# Changing an antibody's interface with a response regulator domain

Our target is a response regulatory domain-containing protein from Candidatus Falkowbacteria. The site is a mostly helical surface where hydrophobic side chains lie among charged ones.

The target sequence: MKEKKKANVLLVDSDKISLMYYGEILKNYFTNIYKTENGQSAKGIISQLEDKQACFDLAIIYNKLDDMPGQEICQLVRAKNQKAKIITVTTNPFSYKIANARAEGFDNYLLKPVTVQKFLEVIRD

Our starting antibody Fv: VH: QVQLVESGGGLVKPGGSLRLSCAASGFTFSDAYMNWVRQAPGKGLEWVGRINPKILGGTTDHAAPVKGRFAISRDDSENTLYLQMNSLKTEDTAVYYCTTNGLPVGVGSPLTFDVWGQGTMVTVSS VL: DIQMTQSPSSLSASVGDRVTITCRAGQSIIDYLNWYQQKPGKAPKLLIYAADYLQSGVPSRFSGSGSGTDFTLTISSLQREDFATYYCQQFEDGYSFGGGTKVEIK

The predicted pose of the binder on its target:
Amino acid sequence: MKEKKKANVLLVDSDKISLMYYGEILKNYFTNIYKTENGQSAKGIISQLEDKQACFDLAIIYNKLDDMPGQEICQLVRAKNQKAKIITVTTNPFSYKIANARAEGFDNYLLKPVTVQKFLEVIRD
Amino acid sequence: QVQLVESGGGLVKPGGSLRLSCAASGFTFSDAYMNWVRQAPGKGLEWVGRINPKILGGTTDHAAPVKGRFAISRDDSENTLYLQMNSLKTEDTAVYYCTTNGLPVGVGSPLTFDVWGQGTMVTVSS
Amino acid sequence: DIQMTQSPSSLSASVGDRVTITCRAGQSIIDYLNWYQQKPGKAPKLLIYAADYLQSGVPSRFSGSGSGTDFTLTISSLQREDFATYYCQQFEDGYSFGGGTKVEIK
């Protein structure tokens, strides 16, 4: 029997396959995983948790969502929990680096395609 | 080229034991979720169990009908998946397939049974 | 332990027919559903994943739809090579397959 963390996890990515993939990895470690495909819905989920006096401890947010920059969701998560670990995801290895992620308020980044090993390294950092 | 080749099937009496092997090639086996799926003659597909990659704890899960009787293991150094079958029953008679959920070439996916072997037949009969 | 009910269990159709196969989950599985094709003596082949994504190399006459509990595989114009057994499979909580739908020549 494995003990899972009670932390709240937010996954935001317009690609539902990516959401399913990250979710399957995270199910091994967390019980409270929230998945959504756009920024507007993510705002709703964050507000819903706030109504329950809760916040996100981990967030994985695609940097270029269909309806807004992922940075906007990052700011909302950070506003509710300054200690949240917030990771962005990108597809461009040449134009997006750790300095870009940190300038936008993220703690780190993942480059698609994301391997299980890299995913775990980044979320545990 | 990704390949999975099952072996070790055969005829066994009820109450007996058998160990199936699945040799894998063409991908990074140690990163893969590996499964066994079976199909009784003339019947549908039935998931038997999964073993996670070692980085996720190498944990296993089994379908209810085989819990406690079957054990899945892997040897990442030999790129081989195993199914130890004990206390065999006539209803365990089936073709046994190994499958993978994740391919090391490109983005791995724990979501589908993407690559299948051709299967090995296990017959449990007096 | 999510029960998957497939219907019909078999059907007869002619080349060129539109074929619809349904799959019902005992509880919501969102979009966590795959479809497989299996021909006699062969291993299954993935056709559709995550309810409506077409697997590479699968002809566009195959399509999937649905969410929640009710899902459909559609073959828009049946070809001779499409006579096979089709299985749905959920992956929301563990794995389980439907009972299969055998598509036979009329």
């Amino acid at each position: 029997m494995k003990e899972k963390k009670k932390a709240n996890v937010l996954l935001v990515d317009s690609d539902k396959i990516s959401l399913m993939y990250y979710g399957e990895i995270l199910k091994n470690y967390f019980t409270n995983i929230y998945k959504t495909e756009n920024g507007q819905s993510a705002k709703g989920i964050i507000s819903q948790l706030e109504d329950k006096q809760a916040c996100f401890d981990l967030a994985i947010i695609y940097n270029k969502l269909d309806d807004m920059p992922g940075q906007e969701i990052c700011q909302l998560v950070r506003a509710k929990n300054q200690k949240a670990k917030i990771i962005t995801v990108t597809t461009n290895p040449f134009s997006y680096k750790i300095a870009n992620a940190r300038a936008e308020g993220f703690d780190n980044y993942l480059l698609k395609p994301v391997t299980v090993q890299k995913f775990l390294e980044v979320i545990r950092d | 080229q990704v390949q999975l080749v099952e072996s070790g099937g055969g005829l066994v009496k009820p109450g007996g034991s058998l160990r199936l092997s699945c040799a894998a090639s063409g991908f990074t086996f140690s990163d893969a979720y590996m499964n066994w799926v079976r199909q009784a003659p003339g019947k549908g597909l039935e998931w038997v169990g999964r073993i996670n990659p070692k980085i996720l704890g190498g944990t296993t899960d089994h379908a209810a009908p085989v819990k406690g009787r079957f054990a899945i293991s892997r040897d990442d150094s030999e790129n081989t998946l195993y199914l130890q079958m004990n206390s065999l029953k006539t209803e365990d008679t089936a073709v046994y397939y190994c499958t993978t959920n994740g391919l090391p070439v490109g983005v791995g996916s724990p979501l589908t049974f993407d690559v299948w072997g051709q299967g090995t037949m296990v017959t449990v009969s007096s | 332990d999510i029960q998957m009910t497939q219907s019909p269990s078999s059907l007869s159709a002619s080349v060129g027919d539109r074929v619809t196969i349904t799959c019902r989950a005992g509880q919501s599985i969102i979009d966590y559903l795959n479809w497989y094709q299996q021909k006699p003596g062969k291993a299954p082949k993935l056709l559709i994943y995550a309810a409506d994504y077409l697997q590479s190399g699968v002809p566009s006459r195959f399509s999937g739809s649905g969410s929640g509990t009710d899902f459909t595989l559609t073959i828009s114009s049946l070809q001779r090579e499409d006579f096979a057994t089709y299985y749905c499979q959920q992956f929301e909580d563990g794995y389980s397959f439907g009972g299969g739908t055998k598509v036979e020549i009329k």

Numbering runs sequentially along each chain, and residues without a heavy-chain or light-chain label are the target's. All structures and effects here come from computation, with no experiment behind them.

Initially, the light chain meets Lys16, Ile17 and Met20, CDR-H3 reaches Met20 and Glu24, and CDR-H2 covers Tyr29, Val116 and Leu120. Each mutant is compared with the baseline, our best design so far.

## 1. CDR-H2 and CDR-L1

We begin with heavy-chain Gly57Asp and light-chain Asp31Ser. The glycine has no steady contact, while the aspartate forms a salt bridge with Lys16. Predicted binding is far weaker, and no reliable pose emerges. Losing the charge pair may be responsible, though the changes are not separated.

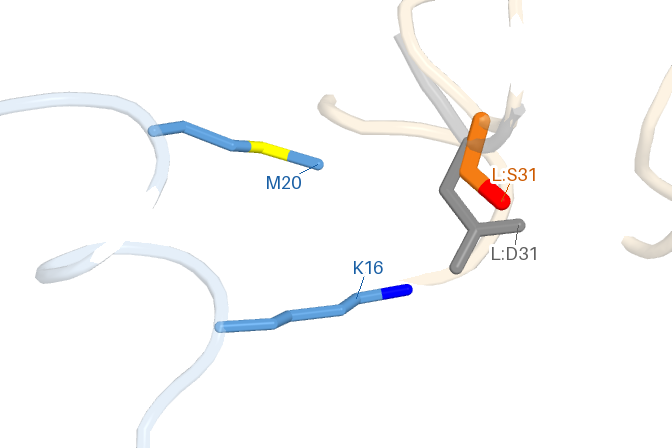
Light-chain Asp31Ser near Lys16 and Met20, overlaid on the baseline pose, with the old side chain gray, the new orange and the target blue. Dashes in these pictures mark polar contacts in a single prediction; the discussion ignores those that don't recur across predictions.

## 2. CDR-H3 and CDR-L2

Next are heavy-chain Gly108Leu and light-chain Asp52Pro. The glycine grazes Tyr21, and this aspartate also pairs with Lys16. The mutant comes out far behind in the prediction, its placement uncertain. Proline removes a charge and constrains the backbone, and either effect could hurt.

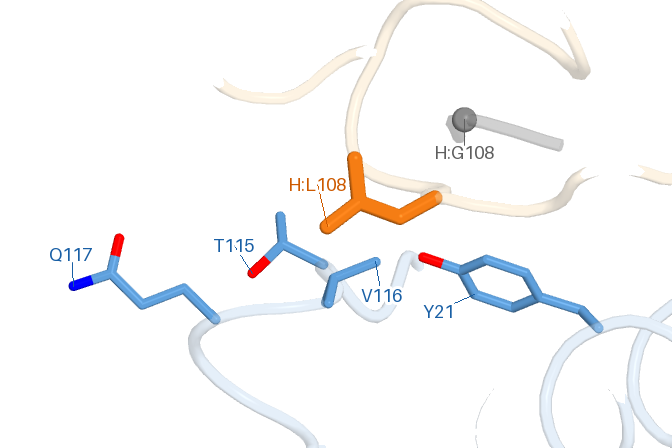
Heavy-chain Gly108Leu on the baseline pose, near Tyr21, Val116 and Gln117.

## 3. CDR-H3

Heavy-chain Val107Arg/Ser109Ala replaces residues that only brush Tyr21. The pair is computed to be highly unfavorable, with no dependable pose. Such faint contacts explain little, although arginine may be hard to accommodate here.

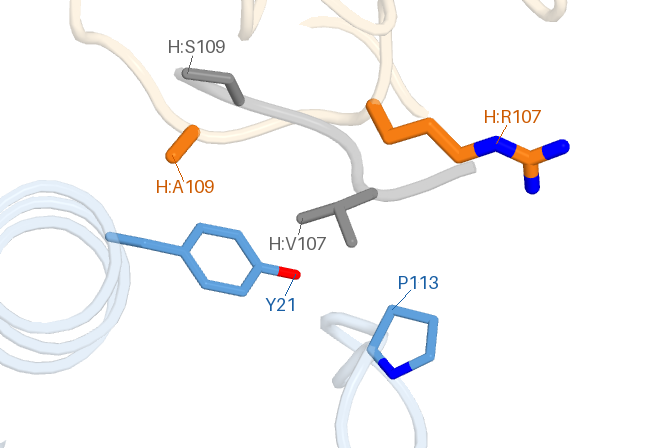
Heavy-chain Val107Arg/Ser109Ala with Tyr21 and Pro113.

## 4. CDR-H3, CDR-L1 and CDR-L3

Now take heavy-chain Pro110Tyr/Leu111Phe with light-chain Tyr32Phe/Phe91Trp. The proline rests against Glu24, the others surround Met20, and the tyrosine also hydrogen-bonds to Lys35. This set is predicted to diminish binding sharply, leaving the complex unresolved. Larger rings may crowd the site, and phenylalanine cannot keep the hydrogen bond.

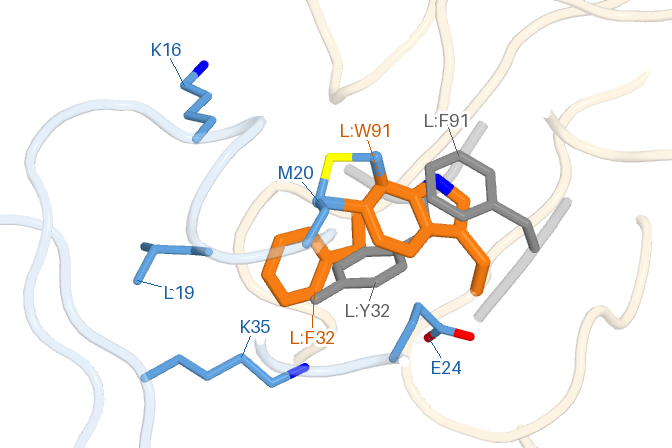
Light-chain Tyr32Phe/Phe91Trp with Met20, Glu24 and Lys35.

## 5. CDR-H2, CDR-L1 and CDR-L2

Here we combine heavy-chain Ile55Val/Leu56Ile with light-chain Tyr32Ala/Ala50Gln. The isoleucine contacts Gln117 and Leu120, and the leucine contacts Tyr29, Val116 and Leu120. Both light-chain residues touch Met20, with the tyrosine hydrogen-bonding to Lys35 and the alanine making a backbone hydrogen bond with Lys16. Predicted binding is much weaker, without a trustworthy pose. Both hydrophobic patches are probably disturbed at once.

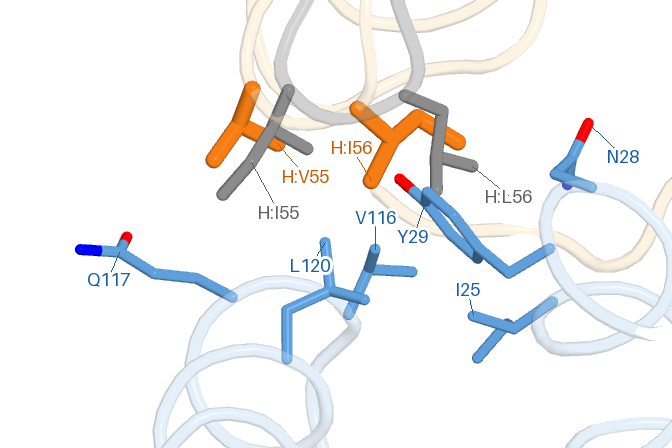
Heavy-chain Ile55Val/Leu56Ile on the baseline pose, near Tyr29, Val116, Gln117 and Leu120.

## 6. CDR-L1 and the framework

Light-chain Tyr32Leu/Tyr49Phe alters the tyrosine at Met20 and Lys35, plus a framework tyrosine lying against Ile17. In the prediction it falls far behind, and its position is unclear. Hydrophobicity alone apparently isn't enough, perhaps because the hydrogen bond to Lys35 cannot form.

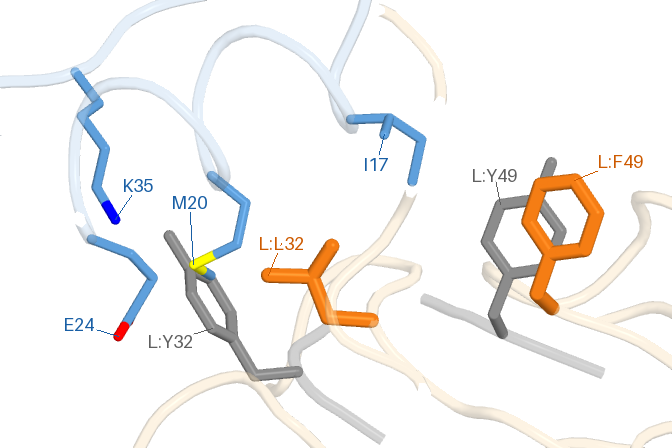
Light-chain Tyr32Leu/Tyr49Phe with Ile17, Met20 and Lys35.

## 7. CDR-H2 and CDR-L2

Consider heavy-chain Ile55His with light-chain Ala50Trp. The isoleucine sits against Gln117 and Leu120, the alanine against Lys16 and Met20. The combination is computed to be strongly unfavorable and yields no credible pose. Tryptophan may simply not fit where the backbone approaches the target so closely.

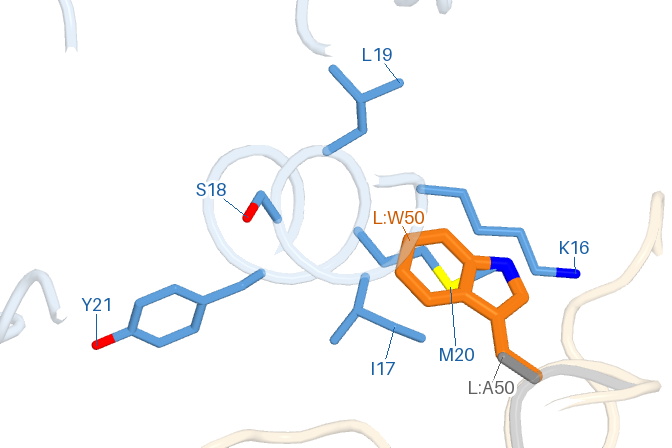
Light-chain Ala50Trp on the baseline pose, near Lys16, Ile17 and Met20.

## 8. CDR-H2 and CDR-H3

Heavy-chain Leu56Asp/Leu111Lys puts charges in place of the leucine at Tyr29, Val116 and Leu120 and the leucine at Met20. Predicted binding is far weaker, with no convincing arrangement. Burying charges against nonpolar surfaces is the likely cost.

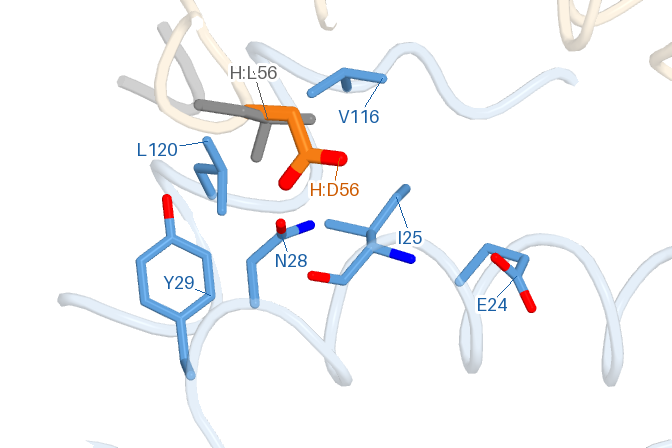
Heavy-chain Leu56Asp on the baseline pose, near Tyr29, Val116 and Leu120.

## 9. CDR-H2, CDR-L2 and the framework

This mutant joins heavy-chain Ile55Val to light-chain Tyr49Phe/Ala50Glu/Tyr53Phe. The isoleucine meets Gln117 and Leu120, while the light-chain trio covers Lys16, Ile17 and Met20. It is predicted to diminish binding greatly, and the pose is indeterminate. Glutamate might seem to suit Lys16, but like glutamine and tryptophan it may be too large for alanine's place.

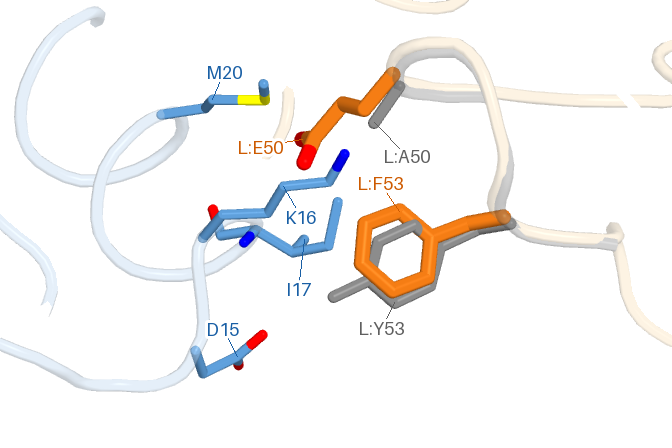
Light-chain Ala50Glu/Tyr53Phe on the baseline pose, near Lys16, Ile17 and Met20.

## 10. CDR-H2 and CDR-H3

We turn to heavy-chain Gly57Asp/Thr59Tyr/Val107Ser/Pro110Gly. The glycine and threonine lack steady contacts, the valine skims Tyr21, and the proline leans on Glu24. The mutant comes out ahead in the prediction and becomes the baseline.

The new aspartate hydrogen-bonds to Tyr29, and the tyrosine lies against Met1 and Asn28. The serine just reaches Ile17, and the glycine only grazes Glu24, which gains a salt bridge with heavy-chain Arg50. Removing proline may make room for that pairing, but no single change can claim the credit. Since heavy-chain Gly57Asp is tolerated here, suspicion in mutant 1 shifts toward light-chain Asp31Ser.

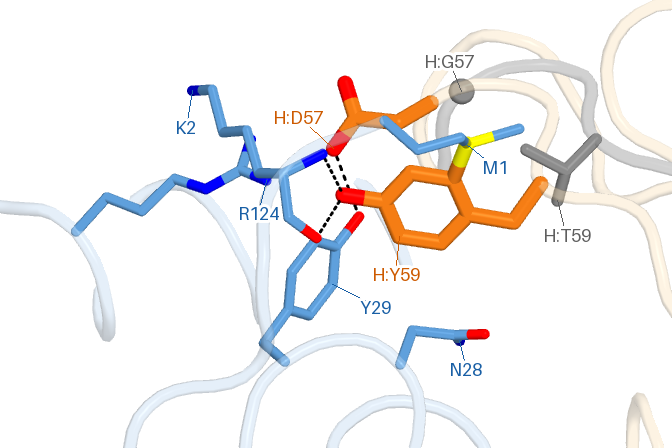
Heavy-chain Gly57Asp/Thr59Tyr with Met1, Asn28 and Tyr29.

## 11. CDR-H3 and CDR-L1

On this baseline we make heavy-chain Pro104Ser and light-chain Asp31Ser. The proline has no steady contact, and the aspartate bridges to Lys16 while lying near the like-charged Glu37. Predicted binding is much weaker, and no firm pose results. The salt bridge may outweigh any repulsion, though the proline could also support its loop.

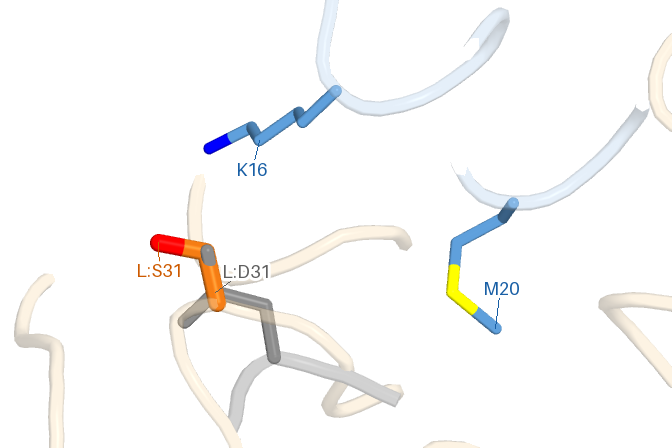
Light-chain Asp31Ser with Lys16 and Met20.

## 12. CDR-H3 and CDR-L1

Heavy-chain Leu111Ile accompanies light-chain Ile30Leu. The leucine contacts Met20, and the isoleucine has no lasting target contact. Predicted binding is essentially unchanged, so the baseline stays. Heavy-chain Ile111 still meets Met20 and light-chain Leu30 remains uninvolved, as we might expect from swapping isomers.

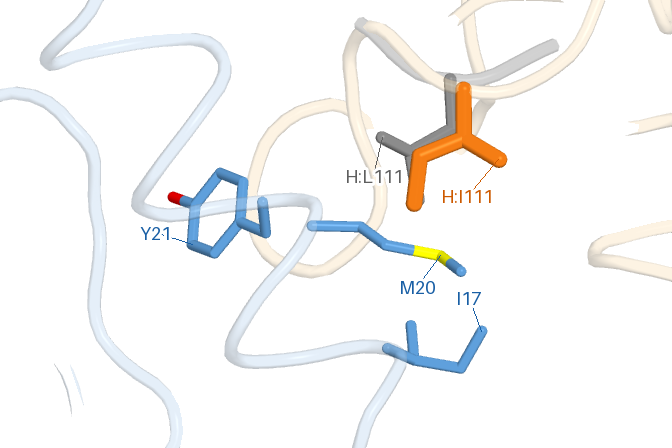
Heavy-chain Leu111Ile with Ile17, Met20 and Tyr21.

## 13. CDR-H3

Heavy-chain Gly108Gln/Leu111Ile replaces a glycine that brushes Ile17 and Tyr21, along with the leucine at Met20. The pair is predicted to boost binding, and we carry both changes forward.

The isoleucine keeps the Met20 contact, while the glutamine has no steady partner. Elsewhere, heavy-chain Leu56 gains a backbone hydrogen bond with Tyr29, heavy-chain Asp57 settles against that ring, and heavy-chain Arg50 comes near the like-charged Lys27. Mutant 12 suggests the glutamine matters, perhaps through loop shape, but its own contacts don't explain the gain.

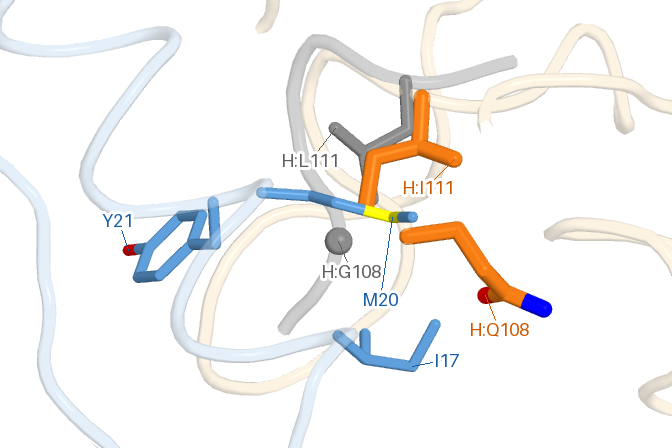
Heavy-chain Gly108Gln/Leu111Ile with Ile17, Met20 and Tyr21.

## 14. CDR-H3 and CDR-L3

Next come heavy-chain Gly106Val/Ser109Lys and light-chain Phe91Tyr/Gly94Ala. The heavy-chain glycine skims Tyr21 and the serine rests on it; the phenylalanine contacts Met20, and the light-chain glycine grazes Lys27. The set is computed to be very unfavorable, with no reliable placement. Every side chain grows, so crowding is plausible.

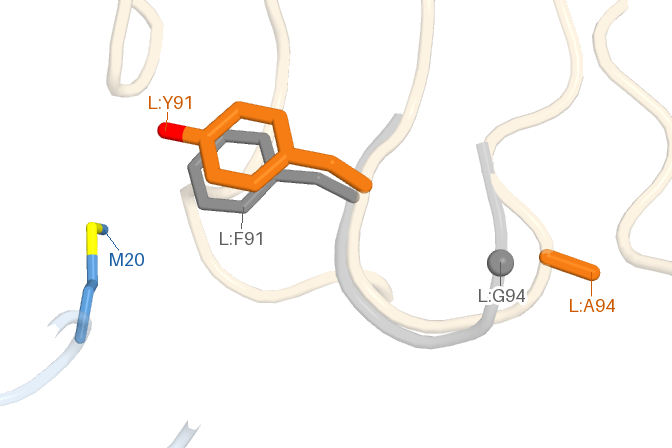
Light-chain Phe91Tyr/Gly94Ala on the baseline pose, with Met20.

## 15. CDR-H2, CDR-H3 and CDR-L2

We pair heavy-chain Ile55Ala/Asp57Gly/Gly110Leu with light-chain Tyr53Glu. The isoleucine meets Gln117 and Leu120, the aspartate hydrogen-bonds to Tyr29, the glycine brushes Glu24, and the tyrosine covers Lys16 and Ile17. This mutant lands far behind in the prediction, without a settled pose. It probably surrenders too much contact, and leucine may obstruct the salt bridge to Glu24.

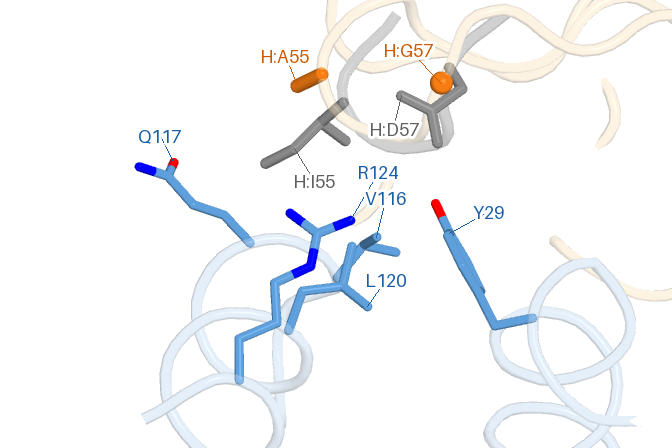
Heavy-chain Ile55Ala/Asp57Gly with Tyr29, Gln117 and Leu120.

## 16. CDR-H3 and CDR-L1

Heavy-chain Pro104Ser and light-chain Asp31Ser return on the current baseline. Again the proline has no steady contact, and the aspartate pairs with Lys16 near Glu37. Predicted binding is weaker, so neither is kept.

This time we have a pose to read. Light-chain Ser31 touches Lys16 without a salt bridge, heavy-chain Ser104 finds no steady partner, and heavy-chain Asp57 loses its packing against Tyr29. The missing charge pair would fit all the mutants carrying light-chain Asp31Ser.

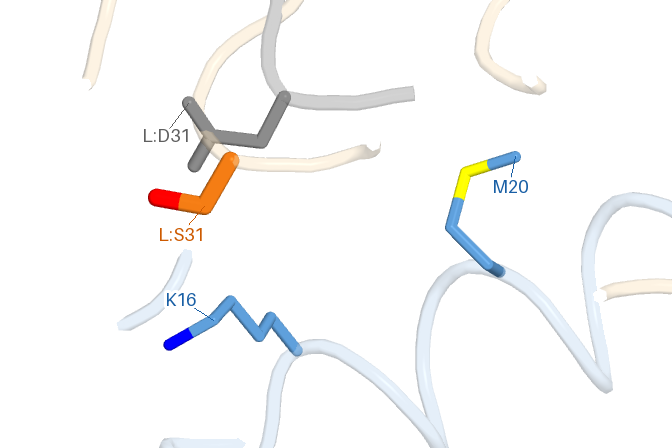
Light-chain Asp31Ser beside Lys16 and Met20.

## 17. CDR-H2, CDR-H3 and CDR-L3

Take heavy-chain Ile55Ser/Tyr59Phe/Ser109Glu with light-chain Tyr95Phe. The isoleucine contacts Gln117 and Leu120, the heavy-chain tyrosine spans Met1, Asn28 and Tyr29, the serine meets Tyr21, and the light-chain tyrosine grazes Glu24. These changes are predicted to diminish binding severely, leaving the pose in doubt. Lost hydrophobic contact at Leu120 or a charge beside Tyr21 could each contribute.

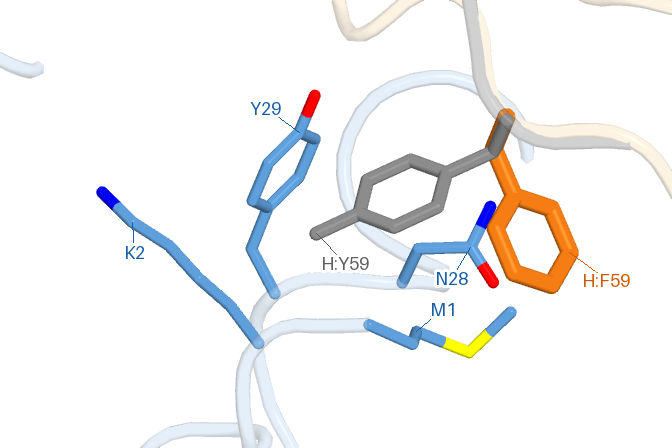
Heavy-chain Tyr59Phe on the baseline pose, near Met1, Asn28 and Tyr29.

## What this target wants

Our best design is mutant 13, carrying heavy-chain Gly57Asp/Thr59Tyr/Val107Ser/Gly108Gln/Pro110Gly/Leu111Ile and the original light chain. It comes out far ahead of the start in the prediction, with moderate confidence in the modelled interface.

Its sequence: VH: QVQLVESGGGLVKPGGSLRLSCAASGFTFSDAYMNWVRQAPGKGLEWVGRINPKILDGYTDHAAPVKGRFAISRDDSENTLYLQMNSLKTEDTAVYYCTTNGLPVGSQSGITFDVWGQGTMVTVSS VL: DIQMTQSPSSLSASVGDRVTITCRAGQSIIDYLNWYQQKPGKAPKLLIYAADYLQSGVPSRFSGSGSGTDFTLTISSLQREDFATYYCQQFEDGYSFGGGTKVEIK

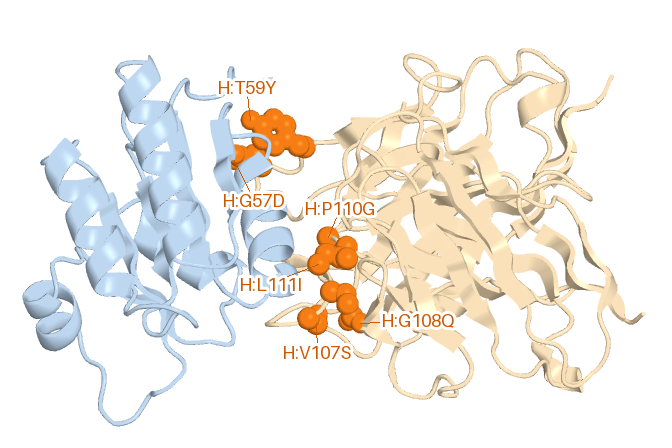
The final complex, with the target pale blue, the binder pale orange and side chains that differ from the start as orange spheres.

The predictions favor acidic light-chain Asp31 and Asp52 at Lys16, with a small light-chain Ala50 alongside. Around Ile17 and Met20, they favor keeping aromatic light-chain Tyr32, Tyr49, Tyr53 and Phe91, including the hydrogen bond to Lys35, with leucine or isoleucine at heavy-chain 111.

At the other patch, they favor aliphatic heavy-chain Ile55 and Leu56 against Leu120 and its neighbors, with heavy-chain Asp57 hydrogen-bonding to Tyr29 and heavy-chain Tyr59 covering the adjacent loops. Small residues at heavy-chain 109 and 110 appear to suit Tyr21 and Glu24, the latter pairing with heavy-chain Arg50.

They argue against removing the acids at Lys16, placing charges on the hydrophobic patches, or crowding Met20. Because every mutant combines changes, these preferences remain inferences for any single position.